# Side-chain substitutions in a minibinder against a GyrI-like protein

The target is a GyrI-like domain-containing protein from a Rhizobiaceae bacterium.

Target sequence: MCLMCGDATLDHAFGLTERPAHRLAGRFWSGTFEEAAKGALHPLIEAAKELSARSADLWKSPIVGLTWNDRPDDFRYFVGIETEHSAVGFDQLDVPEMQCAGLWHAPGAGTVVESYGRLMRGLKEAGIARDQSFCDQREEYPPDIDLTAPPSLRLLLPVRR

Starting binder sequence: MKIFKIKISEEKYDEILELLKSSKDKPDWEIYEQEKDGKPEYYLLIISDEKSAKEFLEKVKKILK

A model of the two together, with the target as the first chain:
């Protein structure tokens, strides 16, 4: 807390990062932003956590959420984990290579919406254009995320190279 | 991509922070605090490919011993 921001030299402002092409196993959902804010995505995230727990790998995939804002009143979302294996009851989704601008949303940073606002302002100030050719937003959660607590997650916006 | 979550001790916090500040950062990383039973706990999260993370995690583990 004070240790993290005591000298103001710790910089977690937005930055550019890469995500290679990969395959997800997970589930689609669609609905309104209000429904999502009330926890409609929780069962999908719990399903992704259960799928992650099946792996014996020491190192886990993050839970990945992808957003398509392609409707005026609602959006589509996909929640899954990176795996080459199919799983009964889950869809597969191929994700292309992407460059992203991102920041880490911490519980004390206000709302997730406010963090996206900061990220969008950073892109505008840097002259960086969005690349919405695949999805609008990418979110990455720890596989042990506690959905009853304020979230900690990586927020990413695909951008043009 | 893989995610790594490591509990870090309060007494090693400054050493870990200096390592993170000095690295050419390929991994996405964050340190956050959670209070448990009235006591702060600190966690380091890293998102990266497994090969890129191994060398960094070994340095972190040496500091934490």

All structures and binding effects described here come from prediction rather than measurement.

## Trial 1

Together, Lys2Tyr, Glu30Ala and Ile31Trp likely leave binding unchanged, so the starting design remains the template, the best design so far. Tyr2 lies against target Trp59 and Lys60 as the lysine did, and position 31 still makes no stable contact. The binder shifts, and Ala30 keeps touching target Trp104 but loses the hydrogen bond to His12, which suggests that this bond is dispensable.

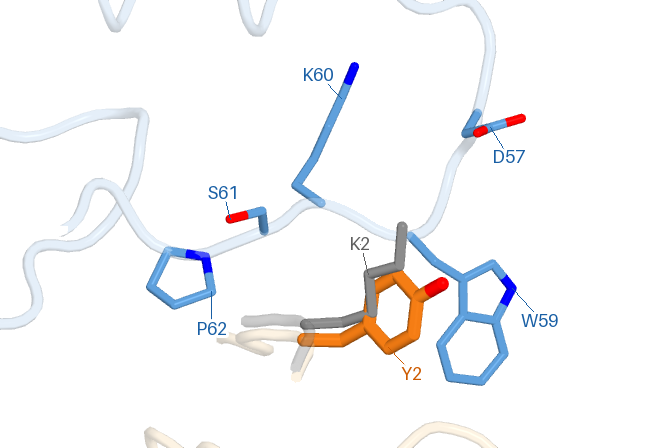
Lys2Tyr near target Trp59 and Lys60, with the old side chain gray, the new one orange and target residues blue. These views use one predicted model apiece and draw its polar contacts as dashes; some don't hold up in repeat predictions, and the text doesn't count them.

## Trial 2

Combining Lys2Glu, Asp28Gln and Tyr42Trp probably impairs binding, and the template stands. The variant cannot be placed reliably on the target. In the template, the loop residue Asp28 forms salt bridges with target Arg19 and Arg154 and a hydrogen bond with Thr17. Neutral glutamine cannot form salt bridges, although the charge reversal at binder position 2 may also contribute.

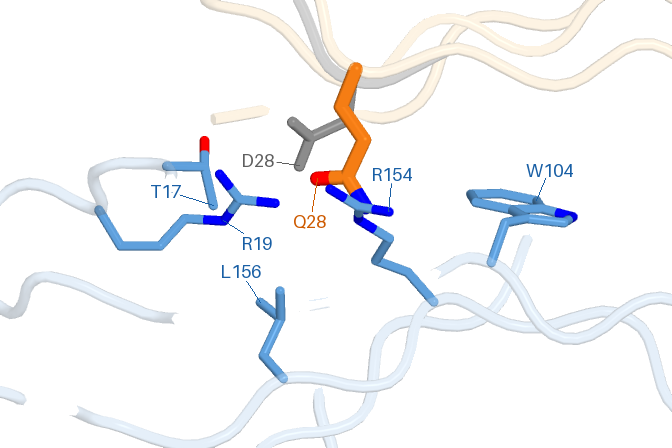
Asp28Gln laid onto the earlier pose, near target Thr17, Arg19 and Arg154.

## Trial 3

The predicted affinity of the Ile3Val, Glu10Ser and Asp28Glu variant falls behind the template's, and it is set aside. Its binding mode is uncertain. Valine offers less surface than Ile3, in the first strand, to target Pro62, Pro142 and Pro143. Glu28 keeps the charge but may be too long for the aspartate's partners. Binder position 10 had no stable contact to lose.

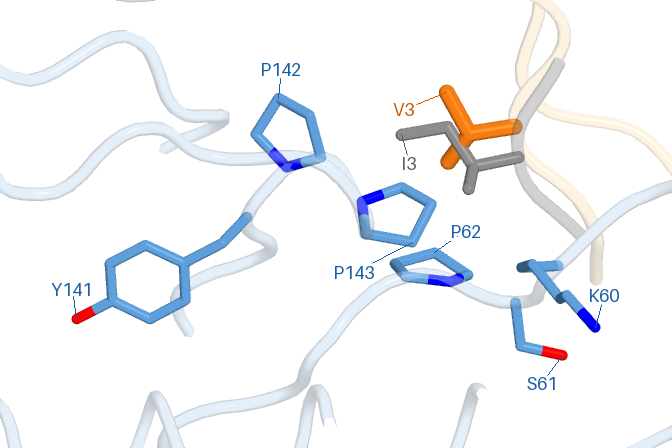
Ile3Val near target Pro62, Pro142 and Pro143.

## Trial 4

With Tyr32Leu and Leu57Thr, modelled binding stays about level, and the template is retained. The binder shifts, but position 32 still only grazes the target, now at Ala106 as well as Ser152. In the second helix, Thr57 preserves the leucine's contact with target Trp59, which may explain the tolerance.

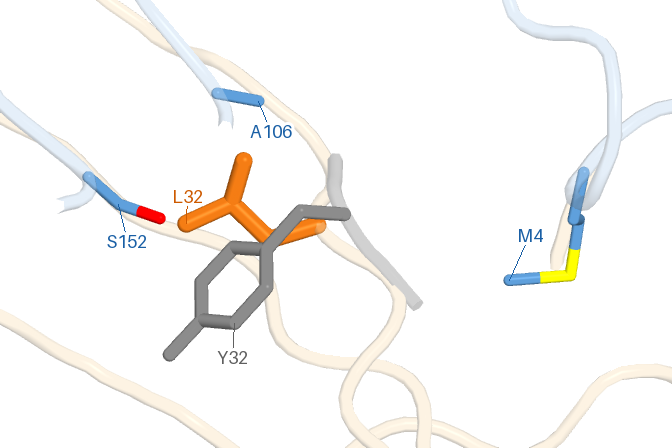
Tyr32Leu near target Ala106 and Ser152.

## Trial 5

Tyr13Phe and Glu50Asp are predicted to destabilize the complex and are not adopted. No dependable placement emerges. Tyr13, in the first helix, rests on target Leu3, while Glu50 both touches and hydrogen-bonds to target Trp59. The shorter aspartate may fail to reach, but an effect of the missing tyrosine hydroxyl cannot be excluded.

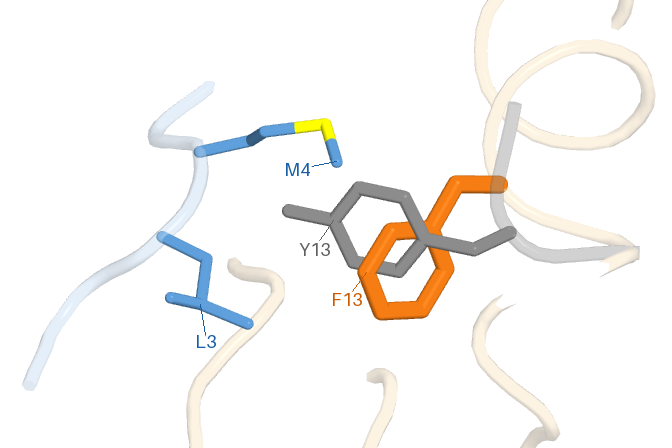
Tyr13Phe near target Leu3 and Met4.

## Trial 6

The Glu30Leu, Ala53Leu and Leu57Tyr variant is predicted to bind far better and becomes the template. In the second strand, Leu30 gives up the hydrogen bond to target His12 and lies against Trp104 and Ala106. Leu53 reaches target Trp59, with which alanine had no stable contact, and Tyr57 also rests on that ring. Burying more nonpolar surface around both tryptophans plausibly explains the gain, though no substitution can be credited alone.

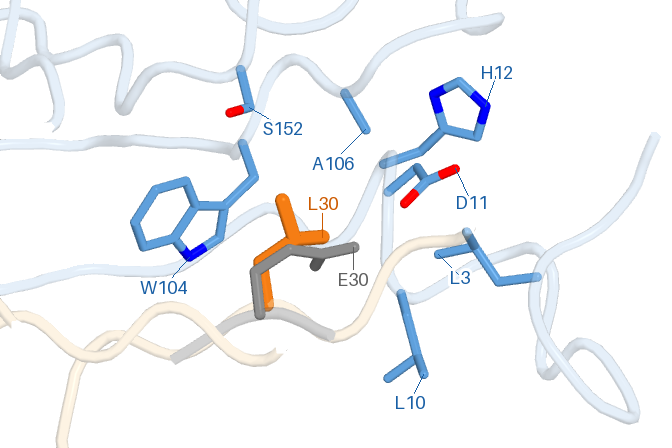
Glu30Leu near target His12, Trp104 and Ala106.

## Trial 7

For Ile8Met, Glu33Tyr and Ile47Arg, the expectation is much weaker binding, and the template stands. The variant has no well-defined position on the target. Binder Ile8 and Glu33 made little or no contact, whereas Ile47, in the third strand, sat against target Trp104 and Glu140. A long, charged arginine may fit poorly there despite the nearby acid.

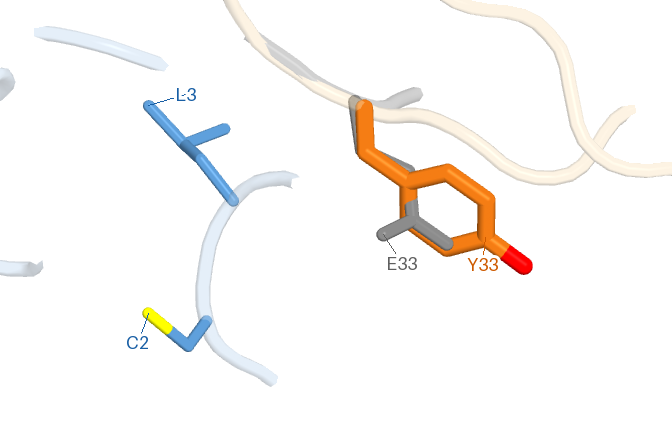
Glu33Tyr laid onto the earlier pose, near target Cys2 and Leu3.

## Trial 8

Lys2Leu, Ile3Leu and Ile47Leu probably impair binding severely and are discarded. The predicted placement is unreliable. Leucine cannot hydrogen-bond through its side chain, which may matter because Lys2 bonds to the backbone of target Trp59. The other two substitutions preserve hydrophobicity but move the branch point, so shape may matter against the target's prolines and Trp104.

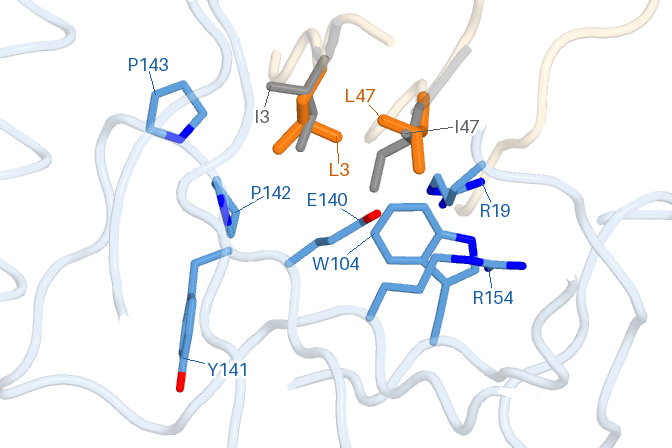
Ile3Leu and Ile47Leu near target Trp104, Glu140, Pro142 and Pro143.

## Trial 9

Computed affinity with Asp28Asn and Leu53Tyr comes out far behind, leaving the template in place. The complex cannot be modelled with confidence. Asparagine nearly matches aspartate in shape but lacks the charge that pairs with target Arg19 and Arg154. Tyrosine may also be too bulky where Leu53 meets target Trp59.

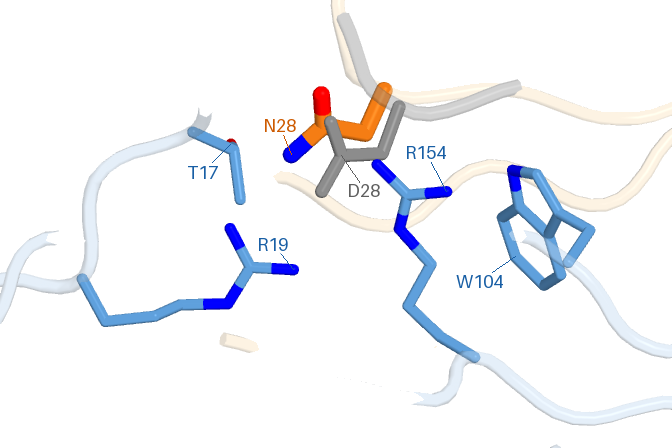
Asp28Asn laid onto the earlier pose, near target Thr17, Arg19 and Arg154.

## Trial 10

Under Asp28Lys and Leu45Val, predicted binding drops sharply, and neither is kept. Lys28 loses both salt bridges and the hydrogen bond to target Thr17, and brings a positive charge close to Arg154, probably causing repulsion. Val45 retains target Trp104 but no longer reaches Pro142. The binder shifts, and new contacts between its Trp29 and target residues 4 to 6 apparently fail to compensate.

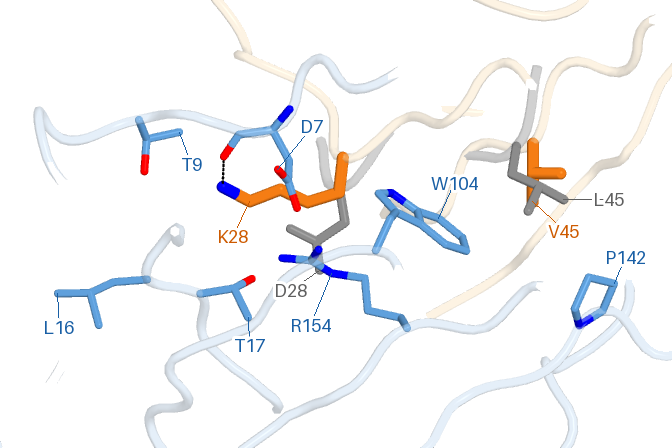
Asp28Lys and Leu45Val near target Asp7, Trp104, Pro142 and Arg154.

## Trial 11

Ile47Asp with Tyr57Met is expected to destabilize the complex greatly, so the template is unchanged. No credible binding mode is found. Aspartate would put a negative charge against target Trp104 and beside Glu140; since the arginine variant also fared badly, the site seems to disfavor either charge. Met57 additionally removes an aromatic partner from target Trp59.

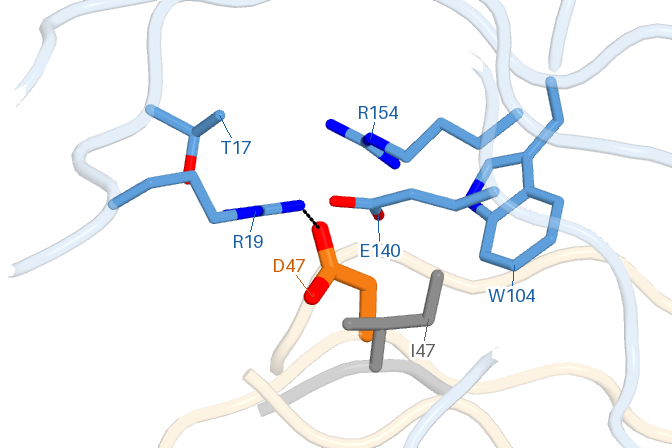
Ile47Asp near target Trp104, Glu140 and Arg154.

## Trial 12

The Ile3Lys and Leu45Lys variant is predicted to bind far worse and is dropped. Where it would sit is unclear. Both original side chains touch target Pro142, with Ile3 also covering Pro62 and Pro143, and Leu45 covering Trp104. Burying two charges on this nonpolar surface would probably be costly.

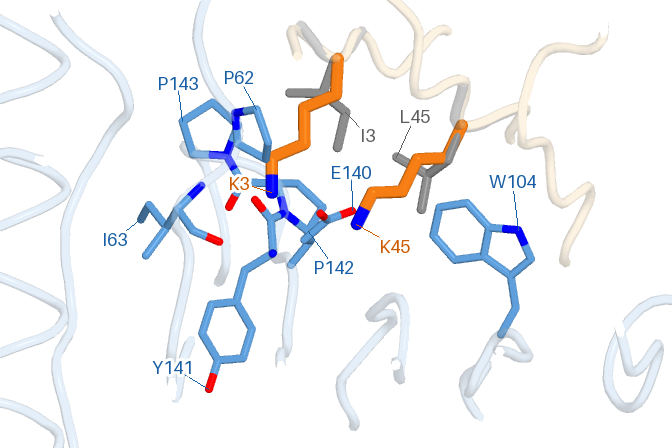
Ile3Lys and Leu45Lys laid onto the earlier pose, near target Pro62, Trp104, Pro142 and Pro143.

## Trial 13

Met1Ser, Lys2Glu and Ile3Leu likely give much poorer binding and are rejected. The binder adopts a different pose, with Ser1 at target Lys124, Leu3 at Gly117 and Arg121, and Glu2 without a stable partner. Met1's contacts with target Arg19, Pro20 and Glu82 disappear, as does the backbone hydrogen bond from position 3 to target Lys60. The binder's N-terminus therefore seems to help anchor it.

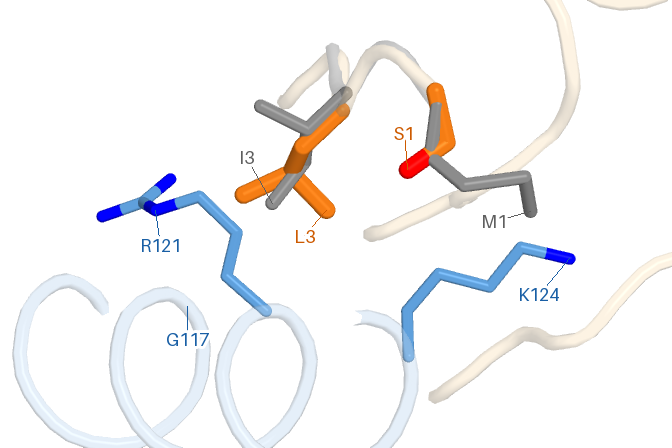
Ile3Leu and Met1Ser near target Gly117, Arg121 and Lys124, with the old binder laid onto the new pose.

## Trial 14

Trp29Leu and Tyr57His probably weaken binding, and the template is retained. Leu29 keeps the backbone hydrogen bond to target Trp104 but loses contact with Leu10. His57 still touches target Trp59, with a smaller, more polar ring. These modest differences do not establish which substitution is responsible.

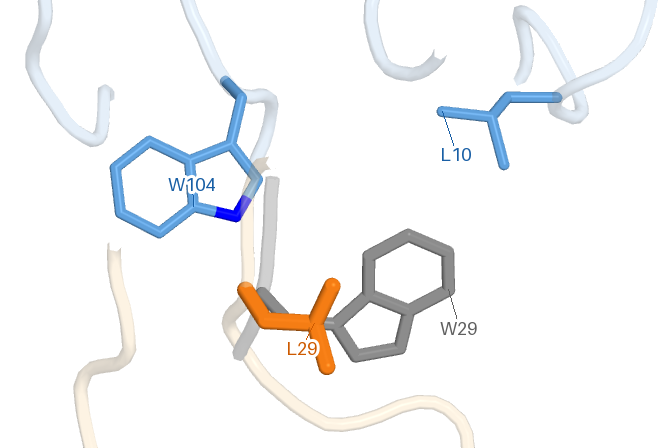
Trp29Leu near target Leu10 and Trp104.

## Trial 15

With Lys5Arg and Ile31Leu, predicted affinity comes out ahead, and the variant becomes the template. Arg5, in the first strand, keeps the salt bridge to target Asp144 and adds contact with Pro142, perhaps through its broader charged group. Leu31 only brushes target Leu3. Elsewhere, binder Tyr32 and Gln34 gain hydrogen bonds to target Ser152 and the Pro150 backbone, while Trp29 leaves target Leu10, so the benefit may be partly indirect.

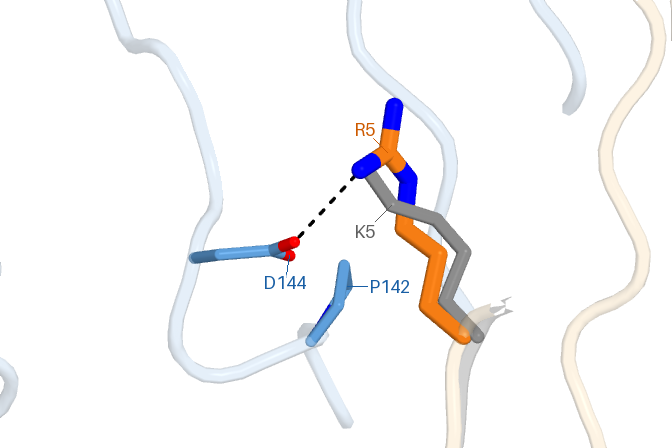
Lys5Arg near target Pro142 and Asp144.

## Trial 16

On introducing Ile3Phe, Phe4Ala and Phe56Leu, modelled binding rises, and all three are carried forward. Phe3 keeps the backbone bond to target Lys60 and meets the same three prolines, whose rings may suit an aromatic face. Ala4 largely withdraws from target Trp59, and position 56 remains without stable contact.

Binder Lys2 exchanges its contact with target Lys60 for a salt bridge to Asp57, and Ile47 reaches target Pro62. Binder Arg5 and Tyr32 lose their recent links to Pro142 and Ser152. The gain cannot be assigned to one substitution.

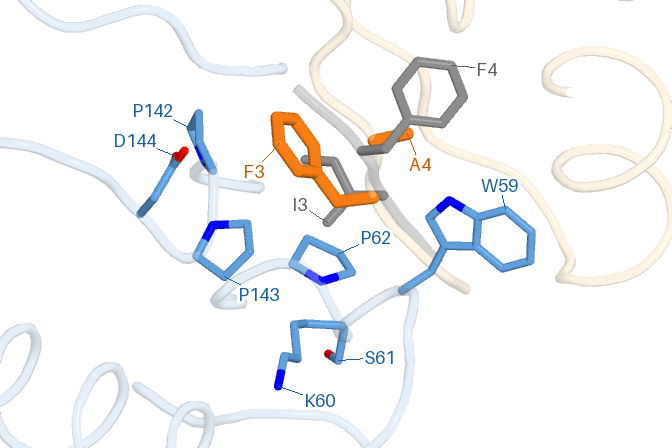
Ile3Phe and Phe4Ala near target Trp59, Lys60, Pro62, Pro142 and Pro143.

## The resulting design and the target's preferences

The best design overall combines the substitutions of trials 6, 15 and 16. Its interface is modelled with confidence, and it is predicted to bind far better than the starting design.

Final binder sequence: MKFARIKISEEKYDEILELLKSSKDKPDWLLYEQEKDGKPEYYLLIISDEKSLKELYEKVKKILK

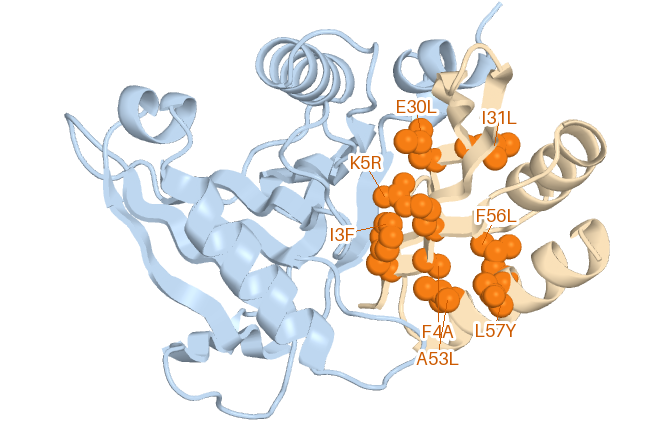
The whole final complex, with the target pale blue, the binder pale orange and side chains that differ from the start as orange spheres.

Because substitutions were always made in groups, preferences at single positions are inferences. The predictions favor nonpolar cover of two target tryptophans: binder Leu30, Leu45 and Ile47 around Trp104, and Leu53 and Tyr57 on Trp59. They favor phenylalanine or isoleucine at binder position 3, against the target's prolines, with its backbone bonded to target Lys60. Charges are favored where they have partners: binder Asp28 with target Arg19 and Arg154, Arg5 with Asp144, and Lys2 with Asp57. Met1 and Trp29, both bonded to the target through their backbones, are best retained.

The predictions argue against charges at binder positions 3, 45 and 47, an acid at position 2, and any of the replacements tried for Asp28. Even conservative substitutions deserve caution, since every variant with valine or leucine at position 3, leucine at 47 or glutamate at 28 is predicted to bind worse.